The target is a dsDNA nuclease domain-containing protein from Acinetobacter.

Target sequence: MLKDNIKPTAIPYKGYDYQTLFGVSILADWLNFPDKYQKVLFEATDDTADTPQALDDVICVGKDNKYDYYQVKYSPSPEKTENEFTWKWLLSHKTARSRSILKKTYDAYKQIPIDQINSINLVTNKRLARDVEPCFQGTSYLQFDLIPTDIQDEIIKQLGS

Starting binder: MILIKEVLFPNSEIEVFVDDDGNVFISVEIKDASYIERQQVLPAIIEIIGEIYADPDLRLKRIEATIH

In silico complex, binder last:
């Protein structure tokens, strides 16, 4: 077994969905470092229910009974500019009653007891758009203060509603 | 729900269940397994996943893994 078999795949395998491959990468990491979690659960639900969950694609339970929640968003052609991680992708909604990805994630977060949460994660193979990338400053964390003012206002509007 | 496969290791167990609709549930239990044993458990899980994806009547629904 080489190191490359343990790390998350950069290219999804044909015949396996991206969510399953991410889940397998979590299991591989966990079995090599078994003290990290006491339980890993991943559900391959197709979200055919009327109210799909936004944060339960993969759930990892730490030894301290704190939870890491993962939502997985796959892009089949991540190299194309229209498939990048953009503000439009994160914040758009098709109707006044539909919710953006950000709003759905926030609403799900609010339903979880705060003392249970270790982390909330959005996992994707999308490349960061050029106007988005600087707001992360090379980290995995979106830094609100670096977001352009008009985008900040839209975020606040969506999350306050 | 019907148990269709069981893989036993000295300190680990994989159970595979299927419901009436072809949804597959995998349960993995590990207690005090050595590094060598854990290295054997993972390929077994991957092989089972591959078998599920190869069967058009089955769909992977859930994996739950516990280390005690």
């Amino acid at each position: 077994m080489l190191k490359d078999n343990i790390k998350p795949t950069a290219i999804p395998y044909k015949g396996y969905d991206y969510q399953t491959l991410f889940g397998v990468s979590i299991l591989a990491d966990w079995l090599n470092f078994p003290d990290k979690y006491q339980k890993v659960l991943f559900e391959a639900t197709d979200d055919t229910a009327d109210t799909p969950q936004a944060l339960d694609d993969v759930i990892c339970v730490g030894k301290d009974n704190k939870y890491d929640y993962y939502q997985v968003k796959y892009s089949p052609s991540p190299e194309k500019t229209e498939n990048e991680f953009t503000w439009k992708w994160l914040l758009s909604h098709k109707t006044a009653r539909s919710r953006s990805i950000l709003k759905k994630t926030y609403d799900a977060y609010k339903q979880i007891p705060i003392d249970q949460i270790n982390s909330i994660n959005l996992v994707t193979n999308k490349r960061l758009a050029r106007d988005v990338e600087p707001c992360f400053q090379g980290t995995s964390y979106l830094q609100f203060d670096l977001i352009p003012t008009d985008i900040q206002d839209e975020i606040i509007k969506q999350l306050g509603s | 729900m019907i148990l269709i496969k069981e893989v036993l290791f000295p300190n680990s167990e994989i159970e595979v269940f299927v419901d009436d609709d072809g949804n597959v549930f995998i349960s993995v239990e590990i207690k005090d397994a050595s590094y060598i044993e854990r290295q054997q458990v993972l390929p077994a899980i991957i092989e089972i996943i591959g078998e599920i994806y190869a069967d058009p009547d089955l769909r992977l629904k859930r994996i739950e893994a516990t280390i005690h």

All structures and outcomes here are computed, so every verdict is a prediction that no assay has checked.

How do the binder replacements p.Arg38Leu, p.Thr66Gln and p.Ile67Asn affect binding?

Result: Predicted binding is greatly impaired. In the parent, the starting binder, helix residue Arg38 hydrogen-bonds to the target's Leu31 backbone, a bond leucine's side chain cannot make. On the binder's fourth strand, Thr66 only grazes the target, while Ile67 rests against target Trp30 and Pro34, a nonpolar patch that probably suits asparagine poorly. The mutant has no reliable pose.

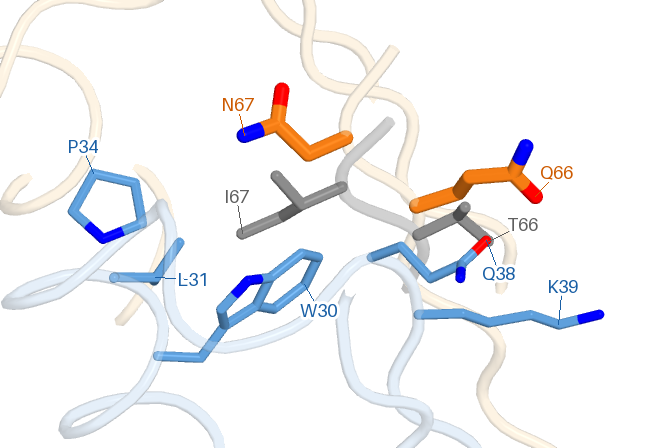
Binder p.Ile67Asn and p.Thr66Gln near target Trp30, Pro34 and Lys39, with old side chains gray, new ones orange and target residues blue. Throughout, dashed lines are the polar contacts of just the one model drawn; only those that persist from model to model count as bonds in the text.

Where does the p.Arg38Lys, p.Ile63Met, p.Ile67Leu mutant land relative to the parent?

Result: Below it, by prediction. Binder Ile63, also on the fourth strand, pairs its backbone with target Phe42 and leans on the ring. Methionine and leucine stay hydrophobic but give up isoleucine's strand-favoring beta branch, which may matter here. Without a trustworthy pose, the shorter lysine is equally suspect.

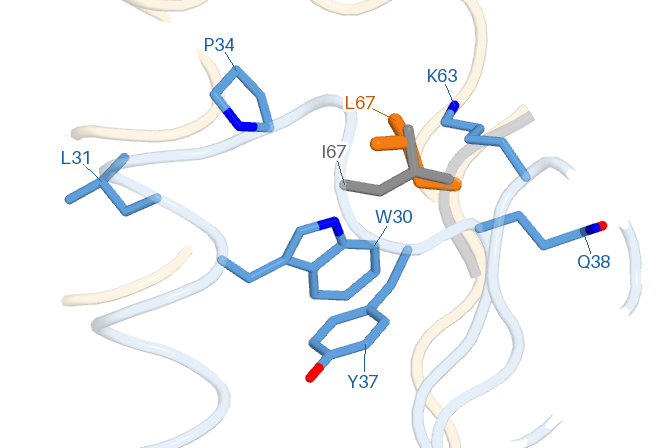
Binder p.Ile67Leu near target Trp30, Leu31 and Pro34.

If p.Leu42Ile, p.Lys61Thr and p.Ile67Trp were made, would binding suffer?

Result: Yes, it is predicted to suffer, and the placement becomes uncertain. The parent's Leu42 nestles against Leu27, Ala28 and Leu31 of a target helix, and its loop residue Lys61 makes a backbone bond with target Ala44. Reshaping residue 42 could spoil the helix fit, and tryptophan may be too bulky beside target Trp30.

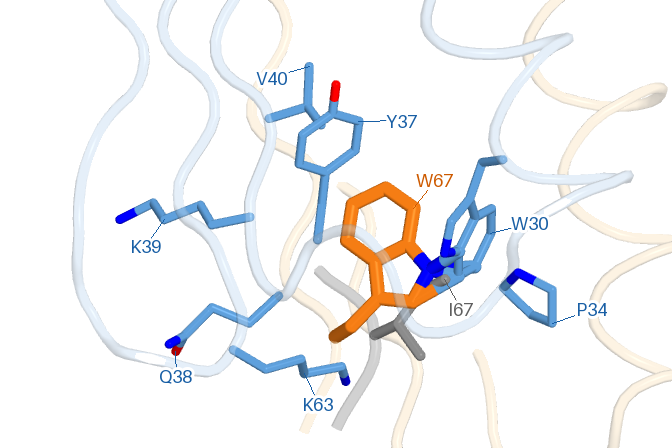
Binder p.Ile67Trp near target Trp30, Pro34 and Tyr37.

Is my colleague right that the p.Tyr53Phe, p.Thr66Val, p.Ile67Gln mutant binds more poorly than the parent?

Result: Yes, much more poorly in the prediction, with no dependable pose. Binder Tyr53, on the helix, lies against target Gly15 and Tyr16 and hydrogen-bonds to Thr20. Phenylalanine lacks the hydroxyl for that bond. Valine removes another hydroxyl at the marginal position 66, and glutamine again makes 67 polar.

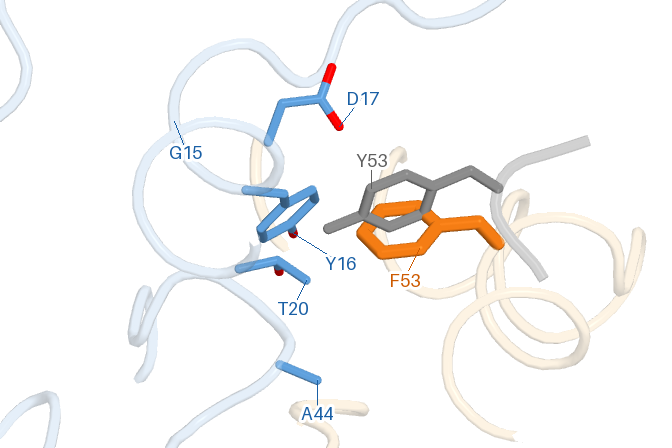
Binder p.Tyr53Phe near target Gly15, Tyr16 and Thr20.

What is the binding outcome of p.Ile63Val, p.Ala65Tyr and p.Ile67Tyr?

Result: Modelled binding is impaired. Binder Ala65 touches target Trp30 and pairs its backbone with Val40, midway along the fourth strand. Two tyrosines may crowd this face of the strand, while valine offers target Phe42 less surface. The pose is too uncertain to confirm either idea.

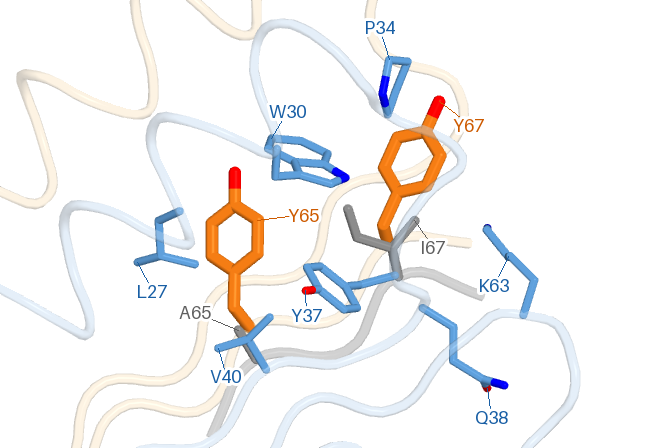
Binder p.Ile67Tyr and p.Ala65Tyr near target Leu27, Trp30 and Pro34.

Where does the p.Lys5Leu, p.Tyr53Arg, p.Ala65Ile mutant stand against the parent?

Result: About on par in the prediction, so the parent stays. The pose shifts. Binder Arg53 keeps a hydrogen bond to target Thr20 and forms salt bridges with Asp17 and Glu43, while Ile65 trades target Trp30 for Leu27 and Phe42. Position 5, on the first strand, makes no lasting contact either way. Losses may offset the gains: binder Arg38 lets go of target Pro34 and the Leu31 backbone.

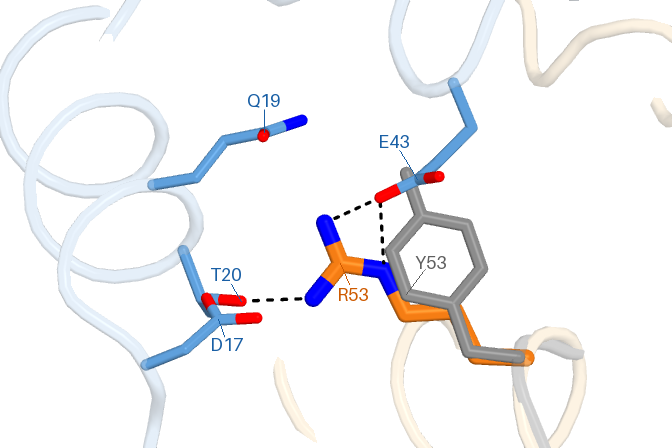
Binder p.Tyr53Arg near target Asp17, Thr20 and Glu43, with the old binder laid onto the new pose.

Would binding suffer with p.Tyr53Arg, p.Leu60Asn and p.Ala65Ile?

Result: No, it is predicted to improve, and this mutant becomes the parent. In a shifted pose, binder Arg53 hydrogen-bonds to the target's Phe42 backbone and lies against Ala44. Binder Ile65 again reaches target Leu27 and Phe42, plausibly filling space that alanine left empty, and Ile49 moves from target Tyr16 to Phe42.

The previous mutant also had Arg53 and Ile65, so that pair does not guarantee a gain. This one keeps Lys5 and adds Asn60, a loop residue that, like the old leucine, only brushes the target. The contacts do not reveal which difference matters.

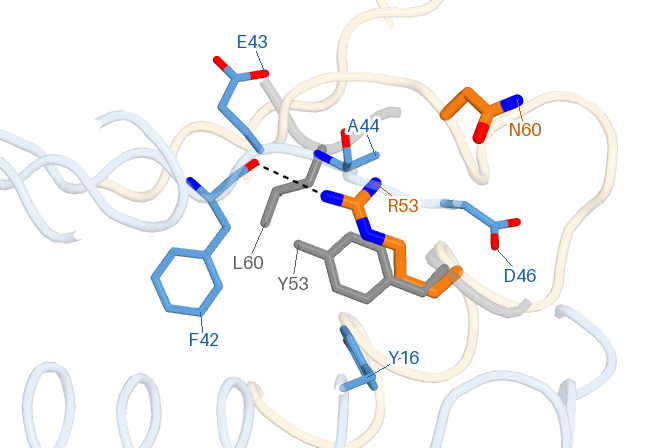
Binder p.Tyr53Arg and p.Leu60Asn near target Phe42, Glu43 and Ala44, with the old binder laid onto the new pose.

My colleague expects p.Arg38Ile, p.Glu51Asp and p.Ile65Val to weaken binding. Is that so?

Result: Yes, the prediction agrees. The pose moves, and binder Ile38 touches target Leu31 without arginine's hydrogen bond. Val65 keeps target Phe42 and the backbone pairing with Val40 but no longer reaches Leu27. Helix position 51 has no persistent contact before or after, so the lost bond and the smaller side chain at 65 are the likelier causes.

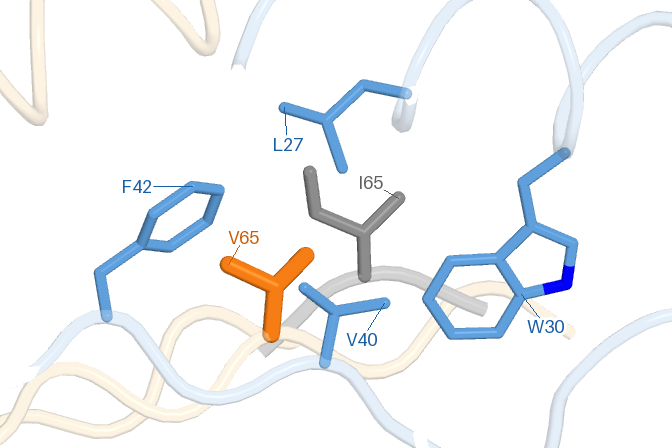
Binder p.Ile65Val near target Leu27, Val40 and Phe42.

How would you characterise binding with p.Ile4Leu, p.Leu42Arg and p.Glu64Ala?

Result: Severely impaired, by prediction, with no credible pose. Arginine puts a charge where binder Leu42 meets the nonpolar target residues Leu27, Ala28 and Leu31, which is probably costly. Alanine also trims away the strand side chain that lies along target Lys39 and Leu41. Binder Ile4, on the first strand, has no regular contact to lose.

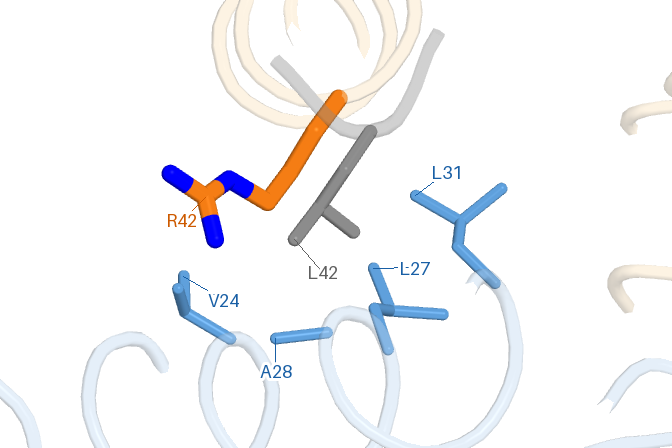
Binder p.Leu42Arg near target Leu27, Ala28 and Leu31.

Where does the p.Lys5Ile, p.Arg53Tyr, p.Ile65Lys mutant fall relative to the parent?

Result: Far below it in the prediction, and its position is unresolved. Lysine at 65 would bring a charge against target Leu27 and Phe42, a likely penalty. Restoring tyrosine removes the arginine that bonds to the target's Phe42 backbone, though the starting binder accommodates Tyr53. Binder position 5 has no stable contact in the parent.

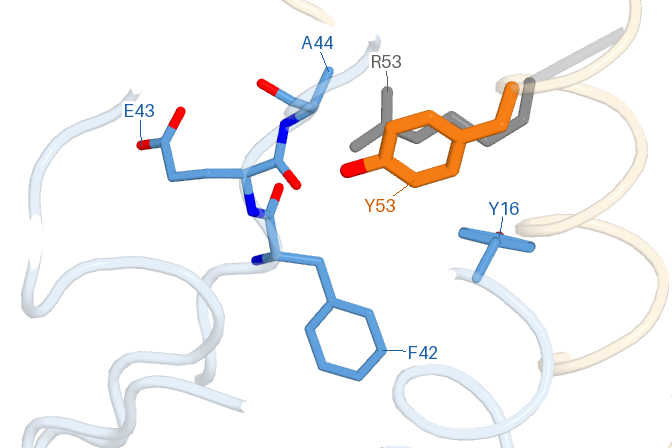
Binder p.Arg53Tyr near target Tyr16, Phe42 and Ala44, with the mutant laid onto the parent's pose.

If p.Met1Pro, p.Ile45Leu and p.Lys61Arg were made, would binding suffer?

Result: No, computed binding improves, and all three replacements pass into the new parent. Their own contacts do not explain why. Binder residue 1 still has no lasting contact, helix residue 45 still grazes target Leu27, and loop residue 61 still skims Phe42 and Ala44. Elsewhere, binder Arg38 switches its hydrogen bond from the target's Leu31 backbone to Asn32, and both Arg38 and Val41 now lean on Leu31. The helix may simply be seated better.

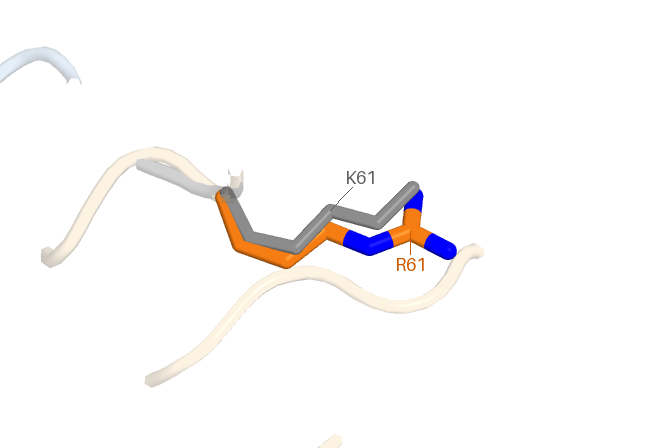
Binder p.Lys61Arg, with the old binder laid onto the new pose and no target residue close enough to draw.

Is it true, as my colleague thinks, that p.Val41Tyr, p.Ile46Lys and p.Arg61Val give poorer binding?

Result: Yes, far poorer predicted binding, with no convincing pose. Binder Ile46, on the helix, sits against target Tyr16 and Val24, where lysine's charge is probably unwelcome. Tyrosine may also overfill the place where binder Val41 meets target Leu31. Arg61 has little direct contact to give up.

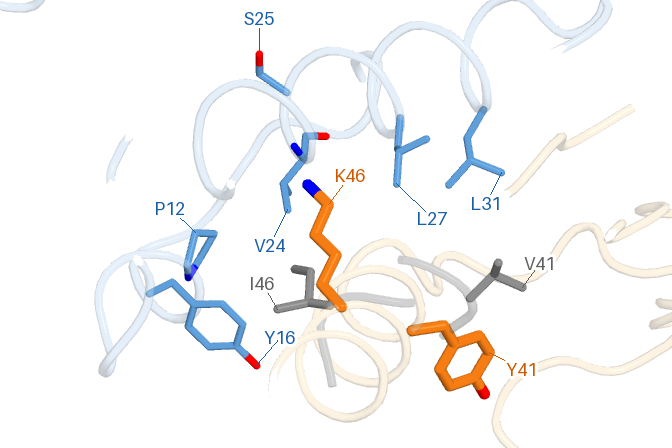
Binder p.Ile46Lys and p.Val41Tyr near target Tyr16, Val24 and Leu31, with the mutant laid onto the parent's pose.

What happens to binding with p.Leu42Val, p.Leu45Glu and p.Ile63Trp?

Result: It is predicted to drop sharply, and no pose can be trusted. Binder Leu42 now touches target Ile6 as well as Leu27, Ala28 and Leu31, a patch valine may be too short to cover. Glutamate brings charge near target Leu27, and tryptophan could disturb the backbone pairing between binder residue 63 and target Phe42.

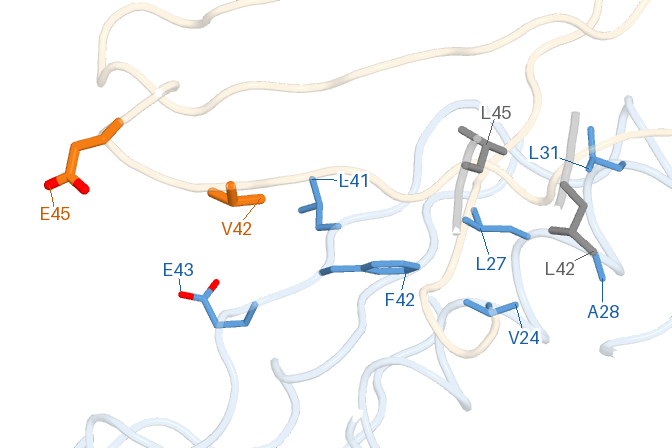
Binder p.Leu42Val and p.Leu45Glu near target Leu27, Ala28 and Leu31, with the mutant laid onto the parent's pose.

Where does the p.Arg53Glu, p.Arg62Asp, p.Glu64Arg mutant land against the parent?

Result: Far below it, according to the prediction. In the parent, loop residue Arg62 forms a salt bridge with target Glu43, Glu64 forms one with target Lys39, and Arg53 donates hydrogen bonds to the backbone of target Phe42 and Glu43. Reversing these charges would make both bridges repulsive and remove the donor, a plausible reason the mutant finds no reliable placement.

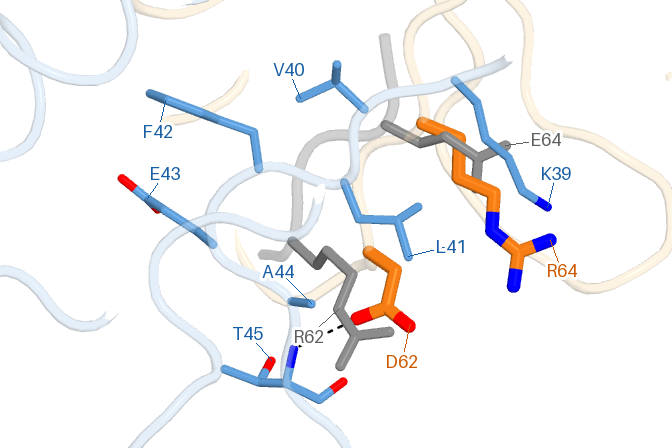
Binder p.Glu64Arg and p.Arg62Asp near target Lys39, Leu41 and Glu43.

Would p.Val18Glu, p.Arg53Phe and p.Thr66Val hurt binding?

Result: Yes, modelled binding suffers badly, leaving the pose in doubt. Phenylalanine cannot supply binder Arg53's hydrogen bonds, and valine alters the threonine that now rests on target Lys39. Binder Val18, on the second strand, has no consistent target contact, though a charge there might unsettle the binder's own fold.

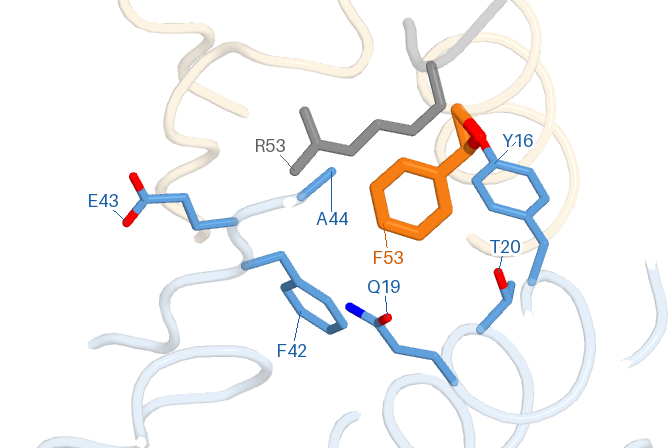
Binder p.Arg53Phe near target Phe42, Glu43 and Ala44.

My colleague suspects that the p.Arg38Lys, p.Val41Thr, p.Ile67Leu mutant binds less well than the parent. Do you agree?

Result: Yes, it is predicted to bind less well. Binder Lys38 keeps target Leu31 and the bond to Asn32 but loses Ile6, and the more polar Thr41 hardly reaches Leu31. Leu67 keeps target Trp30 and Leu31 and adds Pro34. Farther away, binder Ile46 loses its backbone bond to target Tyr16, and Arg53 loses its bond to the Glu43 backbone but gains a salt bridge with Asp56. The small losses apparently outweigh the gains.

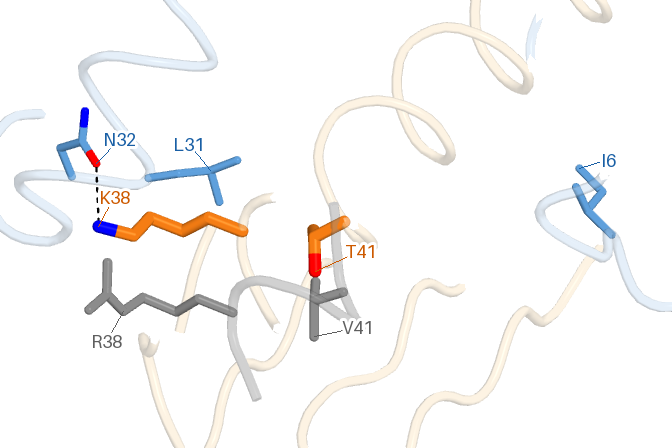
Binder p.Arg38Lys and p.Val41Thr near target Ile6, Leu31 and Asn32.

What is the binding outcome of p.Asn60His, p.Glu64Ala and p.Ile67Pro?

Result: Predicted binding is greatly impaired, with no settled pose. Alanine removes binder Glu64's salt bridge to target Lys39. Proline, which lacks a backbone NH, may distort the strand where binder Ile67 meets target Trp30 and Leu31. Histidine replaces a residue that only skirts target Ala44.

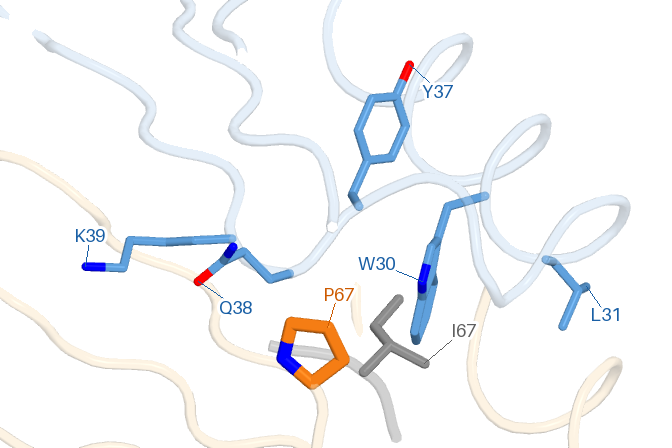
Binder p.Ile67Pro near target Trp30, Leu31 and Gln38.

The best design overall carries p.Tyr53Arg, p.Leu60Asn and p.Ala65Ile, followed by p.Met1Pro, p.Ile45Leu and p.Lys61Arg. It is predicted to bind far better than the starting binder, with a confidently modelled interface.

Final binder: PILIKEVLFPNSEIEVFVDDDGNVFISVEIKDASYIERQQVLPALIEIIGEIRADPDLRNRRIEITIH

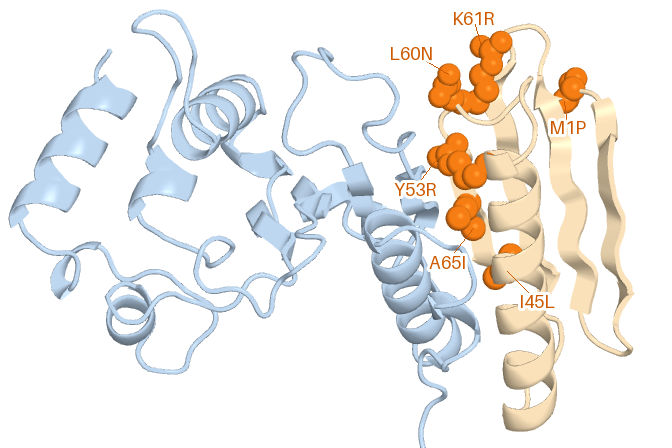
The whole final complex, target pale blue and binder pale orange, with side chains that differ from the start as orange spheres.

Because the replacements come in groups, the preferences at single positions are inferences. Along the binder's helix, the predictions favor medium-sized hydrophobic side chains: Val41 and Leu42 around target Leu31, Ile46 against Tyr16 and Val24, and Ile49 against Phe42. Long hydrogen-bond donors flank them, with binder Arg38 reaching target Asn32 and Arg53 reaching the backbone of Phe42 and Glu43.

Along the fourth strand, they favor backbone pairing of binder Ile63 and Ile65 with target Phe42 and Val40. Isoleucine at 65 covers target Leu27 and Phe42, and isoleucine at 67 covers Trp30 and Leu31. Every mutant that replaces Ile67 falls behind its parent. Beside these, binder Arg62 and Glu64 match the charges of target Glu43 and Lys39.

The predictions disfavor charge at binder positions 42, 46 and 65, bulky aromatics at 41, 63, 65 and 67, polar residues or proline at 67, and removing or reversing the salt bridges.